# A nanobody against Parachlamydiaceae GroES

The starting design was a nanobody (VHH) that lay with its CDR3 alongside the N-terminal strand of its target, the co-chaperonin GroES from Parachlamydiaceae. All structures and binding changes described here were predicted by computation, not observed in experiments.

Target sequence: MTAKTKIRPLGDRVVVQRAKAATSKGGILLPDSAQEKPREGHVIAAGPGKLSENGQLEPISVKIGDRILFGAYAGTEVKDNEEDYLILSESDILGILS

Starting design: QVQLQESGGGLVQAGGSLRLSCTTSGFAFIVVDDSWFRQAPGEEREFVGAIDINDGTTDYADSVEGRFTISRDNAKNTFYLQMNSLKTEDTAVYYCARKDVEPDSEGGYDIINSWGQGTQVTVSS

Co-folded model of the target and the binder:
Amino acid sequence: MTAKTKIRPLGDRVVVQRAKAATSKGGILLPDSAQEKPREGHVIAAGPGKLSENGQLEPISVKIGDRILFGAYAGTEVKDNEEDYLILSESDILGILS
Amino acid sequence: QVQLQESGGGLVQAGGSLRLSCTTSGFAFIVVDDSWFRQAPGEEREFVGAIDINDGTTDYADSVEGRFTISRDNAKNTFYLQMNSLKTEDTAVYYCARKDVEPDSEGGYDIINSWGQGTQVTVSS
């Protein structure tokens, strides 16, 4: 049995599946801070990038399969087929973990 | 196309243990995760847990955390659900699932969720 969702991220947009644990098991410091901590997720789709002022395409820096770190409130949450995805822009990404 | 096949279901007493297996085959462009779901009669399908294909991070529903463990054997294209301390509430058909992603020719992507046929787990009191 199979279900498909089609998506085409525009510009520098990235579709991310957020890690579902409240806390990363990879040792990111978590417990005591009252501050919002960054979140992790996997890139599952990526747009082509942004056009520069010269009209040249500047390709997006991440690829499908990358594990990324991003801000706790970054992105727009989208629900589809009982799955939660986030759509981020490239600038929302703090780093690549893999 | 990805094919998934569950095995290992059966009848077990409350407090007992059971291990389910899911054998995967077929082509996937990029695999994201492998997961388990369950469905009791008259209920909606419920997420049980998932394992991330890249770093092995696991995530579990609150109702099973601490009792169930997901693991993966890449050499056998198989992942597992170890179920311990079983309760009658765990009675359900268990499905394994895979999420993968395939780029299309128009700059978009297909996010593909595939499921097996299910295996019955019955926990007797």
């Amino acid at each position: 049995m199979t279900a498909k969702t089609k998506i085409r991220p525009l510009g520098d947009r990235v579709v991310v599946q957020r890690a579902k644990a409240a806390t990363s098991k990879g040792g990111i410091l978590l417990p005591d801070s009252a501050q919002e901590k960054p979140r992790e997720g996997h890139v599952i789709a990526a747009g082509p990038g942004k056009l520069s002022e010269n009209g040249q395409l500047e390709p997006i820096s991440v690829k499908i399969g990358d594990r990324i770190l991003f801000g706790a409130y970054a992105g727009t949450e989208v629900k589809d087929n009982e799955e939660d995805y986030l759509i981020l822009s490239e600038s929302d990404i703090l780093g690549i973990l893999s | 196309q990805v094919q998934l096949q569950e095995s290992g279901g059966g009848l077990v007493q409350a407090g007992g243990s059971l291990r389910l297996s899911c054998t995967t085959s077929g082509f996937a462009f990029i695999v994201v995760d492998d997961s388990w779901f369950r469905q009791a009669p008259g209920e909606e399908r419920e997420f049980v847990g998932a394992i991330d294909i890249n770093d092995g991070t696991t995530d579990y529903a609150d109702s099973v955390e601490g009792r169930f463990t997901i693991s993966r054997d890449n050499a056998k294209n198989t992942f597992y659900l170890q179920m311990n301390s079983l309760k009658t509430e765990d009675t359900a058909v268990y499905y394994c699932a895979r999420k993968d992603v395939e780029p299309d020719s128009e700059g978009g992507y297909d996010i593909i969720n595939s499921w097996g046929q299910g295996t019955q787990v019955t926990v007797s009191s």

Numbering is sequential along each chain and follows no antibody scheme. Binder Tyr109, Ile111, Asn113 and Trp115 made backbone hydrogen bonds with target Ile7, Thr5, Ala3 and Met1, respectively. CDR1 rested against target Ile44, Ile64 and Gln17, while CDR2 met target His42, Arg67 and Lys20. Each design was made from the incumbent, the best design up to that point, and compared with it.

## CDR2 and the target's His42

Asp52Arg + Asp55Asn replaced two CDR2 acids. Asp52 had packed against and hydrogen-bonded to target His42, and Asp55 had formed a salt bridge with target Arg67. The predicted outcome was a loss of binding. No reliable pose emerged, but removing negative charge and adding positive charge near that arginine was plausibly unfavorable.

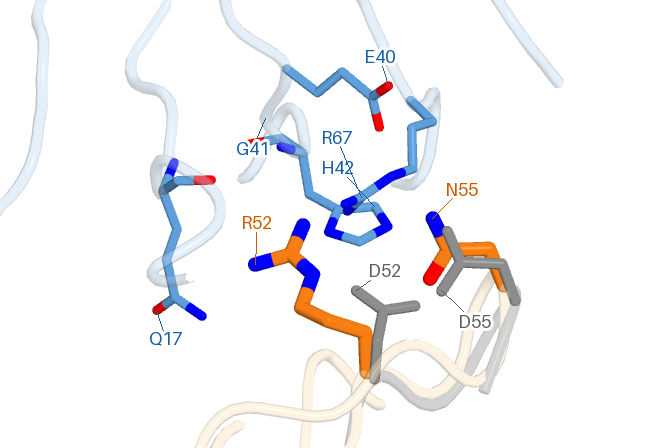
Asp52Arg + Asp55Asn overlaid on the earlier pose near target His42 and Arg67, with old side chains gray, new ones orange and target residues blue. The close-ups each come from a single predicted structure, whose polar contacts are dashed; some don't hold up in repeat predictions, and the text doesn't count them.

## The CDR3 strand and neighboring loops

Asp33Tyr + Gly107Met + Tyr109His altered CDR1 and CDR3. Asp33 had hydrogen-bonded to target Gln17, and Gly107 had grazed target Arg8. Tyr109 had lain against target Pro9, Ala45, Ala46 and Ile64, hydrogen-bonding to the Ala46 backbone. With these changes, the modelled binder appeared to bind far less tightly. Its placement was uncertain, though the smaller histidine may have filled tyrosine's nonpolar site poorly.

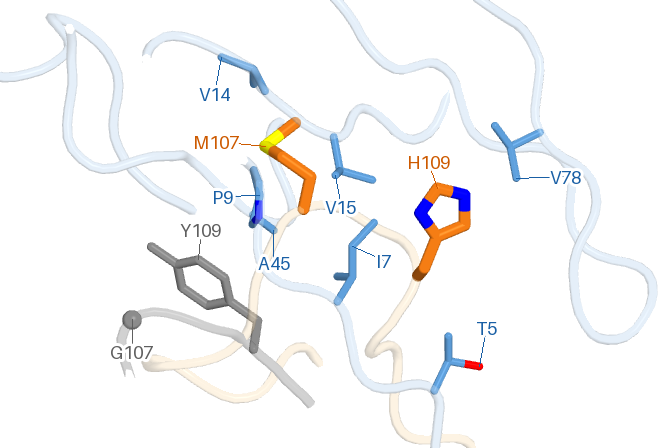
Tyr109His + Gly107Met overlaid on the earlier pose, with target Ile7, Pro9 and Ala45.

In Val32His + Asn113Ile, the old valine had touched target Ile44 and the asparagine had paired with the backbone of target Ala3. The variant's predicted engagement faded sharply. It had no dependable pose, and either a polar ring beside target Ile44 or a branched side chain at binder position 113 could have been responsible.

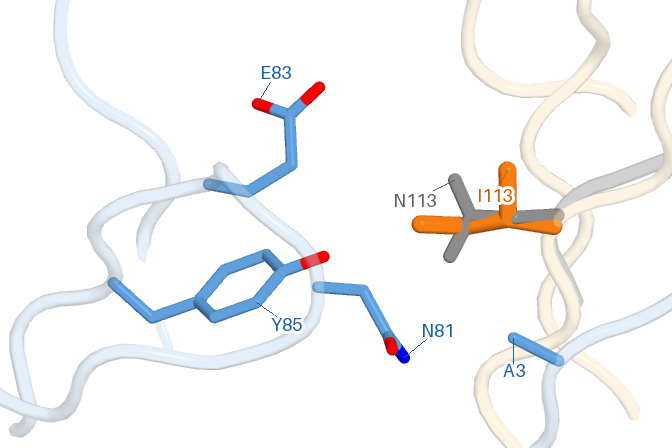
Asn113Ile beside target Ala3, Glu83 and Tyr85.

Gly107Tyr + Asn113Phe put aromatic rings in place of the glycine near target Arg8 and the asparagine opposite target Ala3. The computed outcome was a large loss of binding. The contacts could not be established. Losing glycine's flexibility might have distorted CDR3, or the added bulk might have crowded it.

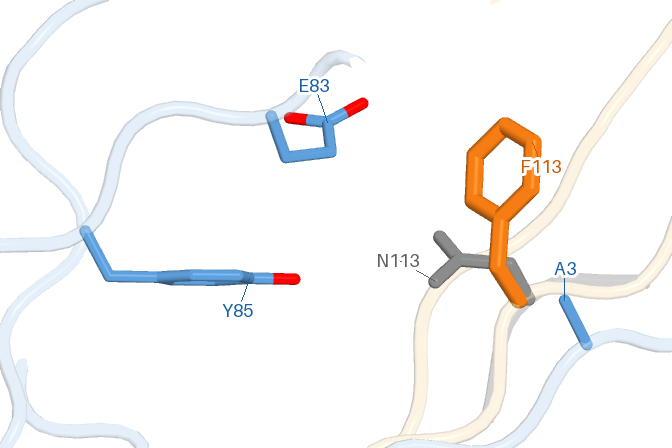
Asn113Phe with target Ala3, Glu83 and Tyr85.

Thr57Ser + Tyr109Asp trimmed a threonine that had brushed target Arg67 and removed the ring lying on target Pro9 and Ile64. With this pair, the binder was predicted to bind much less tightly and could not be placed reliably. A short, charged side chain in a nonpolar site seemed the likelier cause.

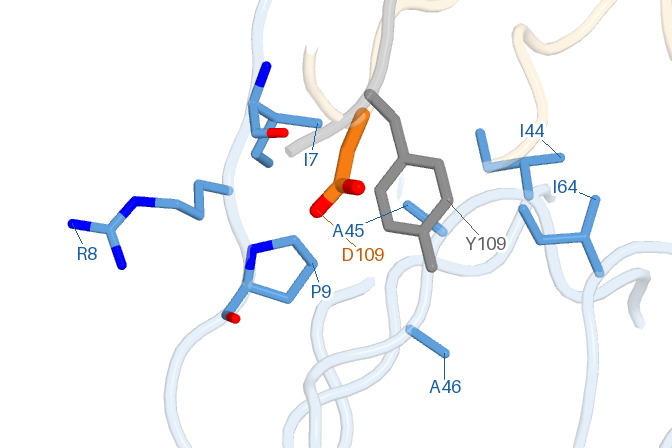
Tyr109Asp superimposed on the earlier pose among target Pro9, Ala45, Ala46 and Ile64.

Glu106Tyr + Asn113Tyr changed a glutamate in light contact with target Arg8, along with the backbone partner of target Ala3. Modelled engagement fell steeply, leaving no trustworthy pose. Lost charge near the arginine and extra bulk on the strand were both possible reasons.

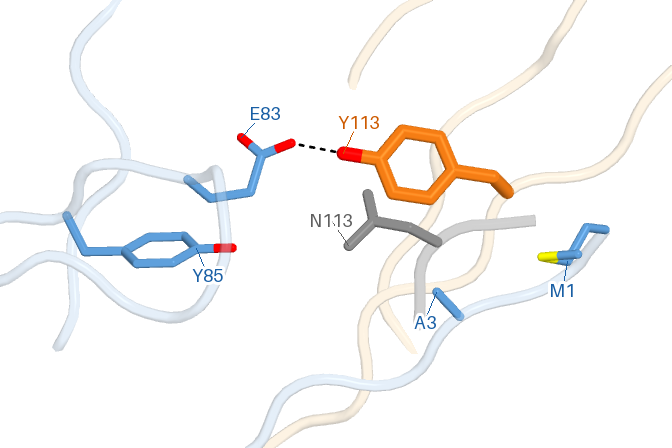
Asn113Tyr near target Met1, Ala3, Glu83 and Tyr85.

Asp33Arg + Ser114Val reversed the charge of the residue bonded to target Gln17 and replaced a serine that had skimmed target Met1 and Thr2. The outcome was a predicted loss of binding. The arrangement was unresolved, but arginine cannot accept a side-chain hydrogen bond as aspartate can, which may have mattered.

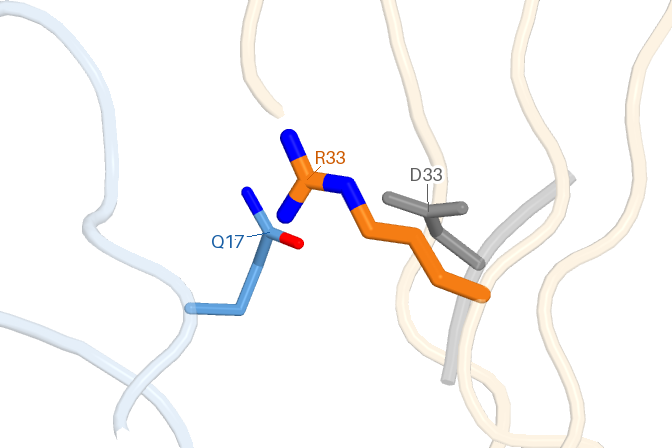
Asp33Arg with target Gln17.

Asp55Arg + Gly108Asp replaced the salt-bridge partner of target Arg67 and a glycine lightly touching target Ile7 and Arg8. With both changes, the binder appeared in the prediction to bind far less tightly. No pose was convincing. Repulsion between the arginines or strain in CDR3 could have explained this, and the starting design remained the incumbent.

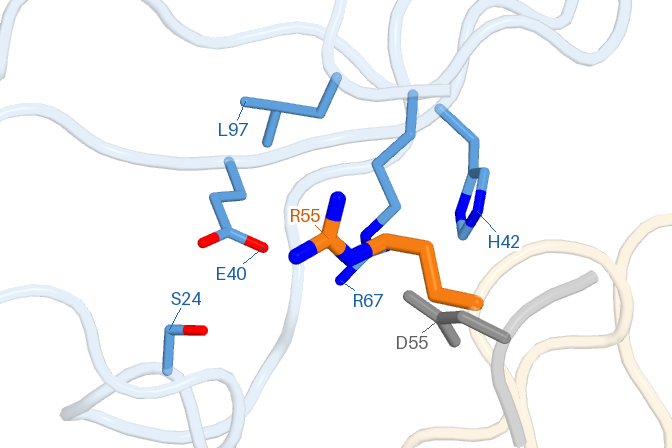
Asp55Arg laid over the earlier pose near target Glu40, His42 and Arg67.

## The His42 patch and the paired strands

Ile30Val + Asp52His + Asn113Leu changed residues that had contacted target Ile64, His42 and Ala3, respectively. The variant's predicted engagement intensified, and it became the incumbent. His52 packed against target His42, whose hydrogen bond passed to binder Asp55, and binder Asn54 reached target Gly65. Leu113 kept the backbone pairing, while Val30 nearly lost target Ile64 and binder Lys99 stopped packing against target Gln17. The rearranged CDR2 contacts may have supplied the gain, although no change was tested alone.

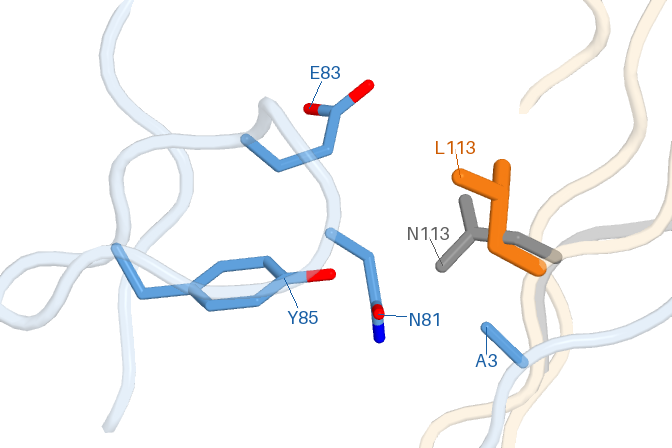
Asn113Leu beside target Ala3, Asn81, Glu83 and Tyr85.

His52Ser + Tyr109Trp + Asp110Tyr replaced the ring on target His42, the tyrosine on target Pro9, Ala45 and Ile64, and an aspartate salt-bridged to target Lys6. The modelled outcome was a large loss of binding, with no reliable placement. Giving up both packing and a charge pair probably hurt, so tryptophan's own effect could not be judged.

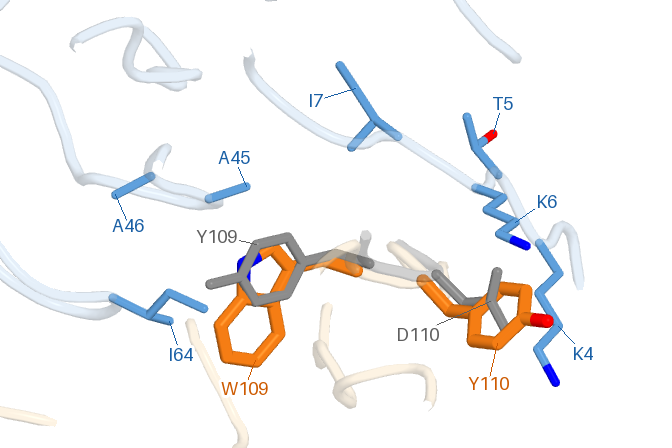
Tyr109Trp + Asp110Tyr with target Lys6, Ile7, Ala45 and Ile64.

Asp33Leu + Asp59Glu + Asp110Gly altered the partners of target Gln17 and Lys6, plus Asp59, which had rested on target Ala19 and Lys20 and bonded to the latter's backbone. With these changes, the binder was expected to bind much less tightly. Its pose was uncertain, but neither leucine nor glycine could have reproduced the polar side-chain contacts they replaced.

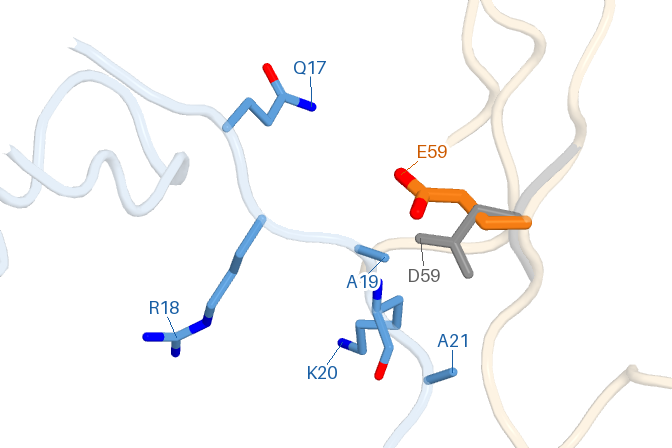
Asp59Glu overlaid on the earlier pose beside target Ala19, Lys20 and Ala21.

His52Trp + Leu113Asn enlarged the ring on target His42 and restored the starting residue opposite target Ala3. Computed engagement strengthened, making this design the incumbent. Trp52 covered target Gln17 as well as His42, although binder Thr57 lost its packing against target Arg67. Asn113 kept the backbone bond, touched target Glu83 and hydrogen-bonded to target Tyr85. Both the broader ring and the amide, which offers hydrogen bonds that leucine's side chain cannot, plausibly helped.

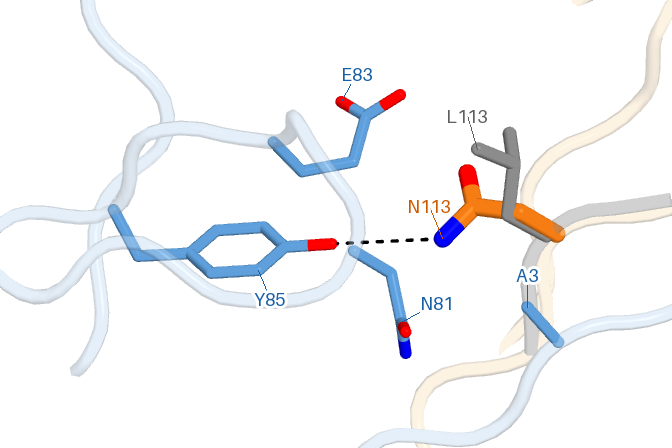
Leu113Asn among target Ala3, Glu83 and Tyr85.

## Around the target's Ile44, Glu83 and Tyr85

Lys99Ile + Ile112Gln removed a lysine that had salt-bridged to target Glu83 and hydrogen-bonded to target Tyr85, and an isoleucine lying against target Lys4. The predicted outcome was a loss of binding. Gln112 preserved its packing, but Ile99 made only glancing contacts, and binder Asn113 also lost its bond to target Tyr85. New contacts, including a salt bridge from binder Asp33 to target Lys20, apparently did not make up for that polar network.

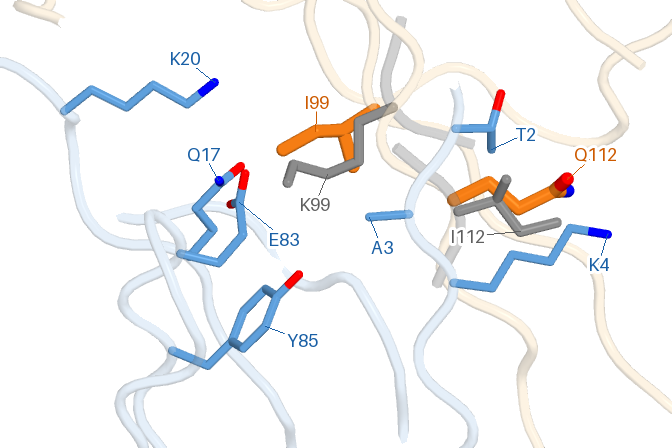
Lys99Ile + Ile112Gln with target Lys4, Gln17, Glu83 and Tyr85.

Tyr109Arg + Ile111Val + Ile112Val replaced the tyrosine on target Pro9 and shortened two isoleucines. Ile111 had nestled among target Ile7, Ile44 and Tyr85, and Ile112 against target Lys4. With this set, the modelled binder appeared to bind far less tightly. No clear pose was obtained. Adding charge while removing nonpolar bulk probably undermined the strand's packing.

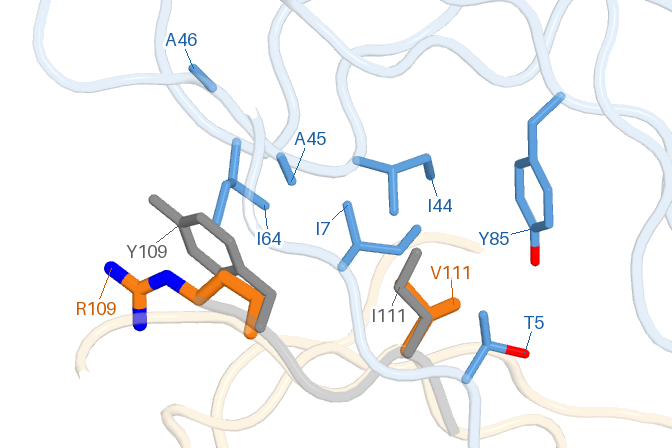
Tyr109Arg + Ile111Val near target Ile7, Ile44, Ile64 and Tyr85.

Val32Leu + Asp33Glu lengthened adjacent CDR1 side chains. Val32 had touched target Ile44, whereas Asp33 no longer had a steady contact in the incumbent. The variant's predicted engagement intensified, and both changes were carried forward. Leu32 stayed on target Ile44, and Glu33 hydrogen-bonded to target Gln17. Binder Trp52 gained contact with target Ile44 as binder Val101 lost it, while binder Thr57 reached target His42 and binder Asp59 bonded to the backbone of target Ala21. Longer reach with the same chemistry may have seated the loops better.

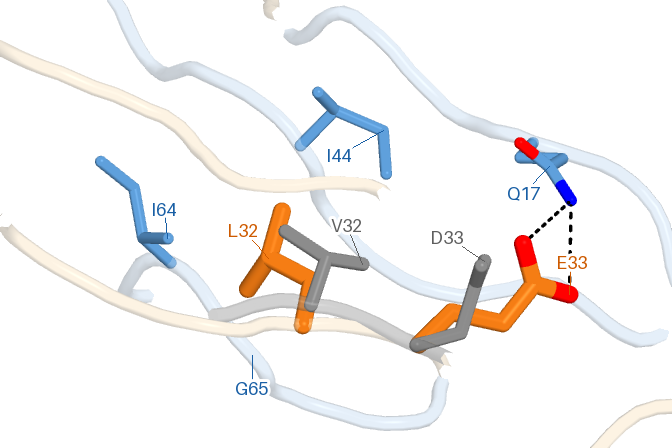
Val32Leu + Asp33Glu with target Gln17, Ile44 and Ile64.

Asn113Tyr + Ser114Thr replaced the asparagine contacting target Glu83 and Tyr85 and the serine grazing target Met1 and Thr2. The computed outcome was a loss of binding. Tyr113 still paired with the backbone of target Ala3 but lost asparagine's other contacts, while Thr114 remained as peripheral as serine. This suggested that the amide mattered, without isolating it.

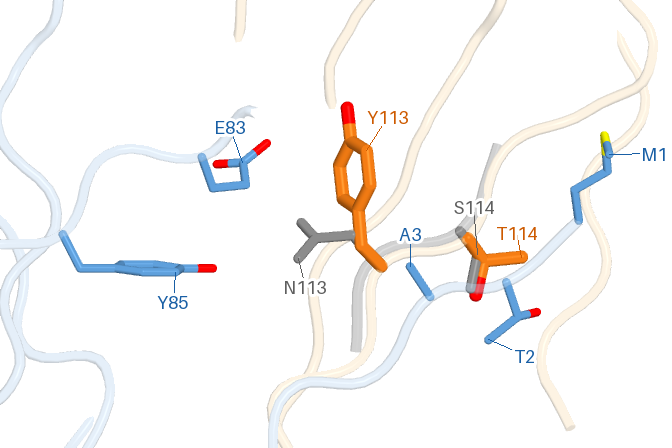
Asn113Tyr + Ser114Thr beside target Met1, Thr2, Ala3, Glu83 and Tyr85.

Trp52Thr + Glu106Tyr + Ile111Val changed the ring spanning target Gln17, His42 and Ile44, the glutamate near target Arg8, and the isoleucine among target Ile7, Ile44 and Tyr85. With these changes, the binder was predicted to bind much less tightly. It could not be positioned with confidence, but smaller side chains at binder positions 52 and 111 may have left gaps around target Ile44.

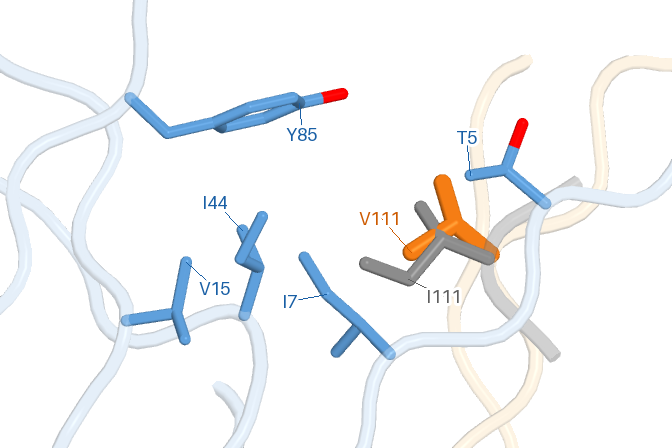
Ile111Val among target Ile7, Val15, Ile44 and Tyr85.

Glu33Gln + Ile112Asp + Asn113Gln altered the acid bonded to target Gln17, the isoleucine on target Lys4 and the asparagine bonded to target Tyr85. Modelled engagement faded. Asp112 gained a salt bridge with target Lys4 and touched target Thr2, but Gln33 only brushed target Gln17, and Gln113 bonded to target Glu83 instead of Tyr85. Binder Ile111 and Trp115 also lost packing against target Ile7 and Ala3, respectively. These losses seemed to outweigh the new charge pair.

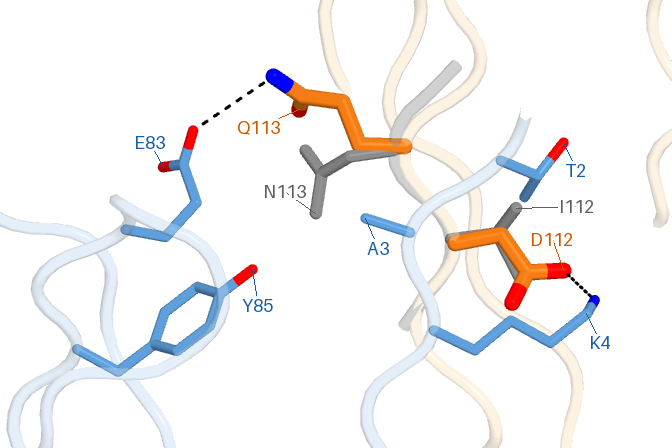
Asn113Gln + Ile112Asp with target Thr2, Lys4, Glu83 and Tyr85.

## The whole interface

The best design overall was the Val32Leu + Asp33Glu variant, which differed from the start by Ile30Val + Val32Leu + Asp33Glu + Asp52Trp. Its predicted binding was far better than the starting design's, and its interface was modelled with confidence.

Final design: QVQLQESGGGLVQAGGSLRLSCTTSGFAFVVLEDSWFRQAPGEEREFVGAIWINDGTTDYADSVEGRFTISRDNAKNTFYLQMNSLKTEDTAVYYCARKDVEPDSEGGYDIINSWGQGTQVTVSS

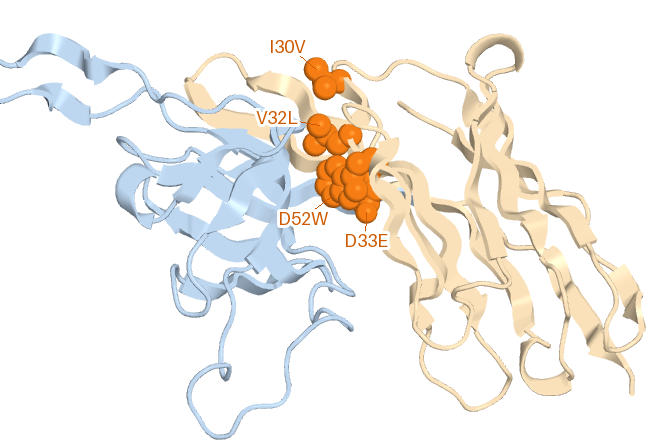
The final complex, with the target pale blue, the binder pale orange and side chains that differ from the start as orange spheres.

The predictions favored a binder that paired its backbone with the target's N-terminal strand through positions 109, 111, 113 and 115. Along that stretch, the best design had tyrosine at 109 and isoleucine at 111 on the target's nonpolar surface, and an acid at 110 facing target Lys6. Binder Lys99 and Asn113 supplied polar partners for target Glu83 and Tyr85, although leucine at 113 was tolerated in one improved design.

In the other loops, the predictions favored a broad aromatic ring at binder position 52 across target Gln17, His42 and Ile44, leucine at 32 against target Ile44, and glutamate at 33 reaching target Gln17. Binder Asp55 stayed beside target His42, and binder Asp59 bonded to the backbone of target Lys20 and Ala21.

They disfavored designs that replaced binder Tyr109, shortened Ile111, removed the charge at 33, 55, 99 or 110, put a small polar residue in place of the ring at 52, or placed an aromatic ring at 113. Designs that changed binder positions 106 to 108 also fared poorly, despite how little those residues touched the target. Every design combined several changes, so these preferences are inferences from the series as a whole.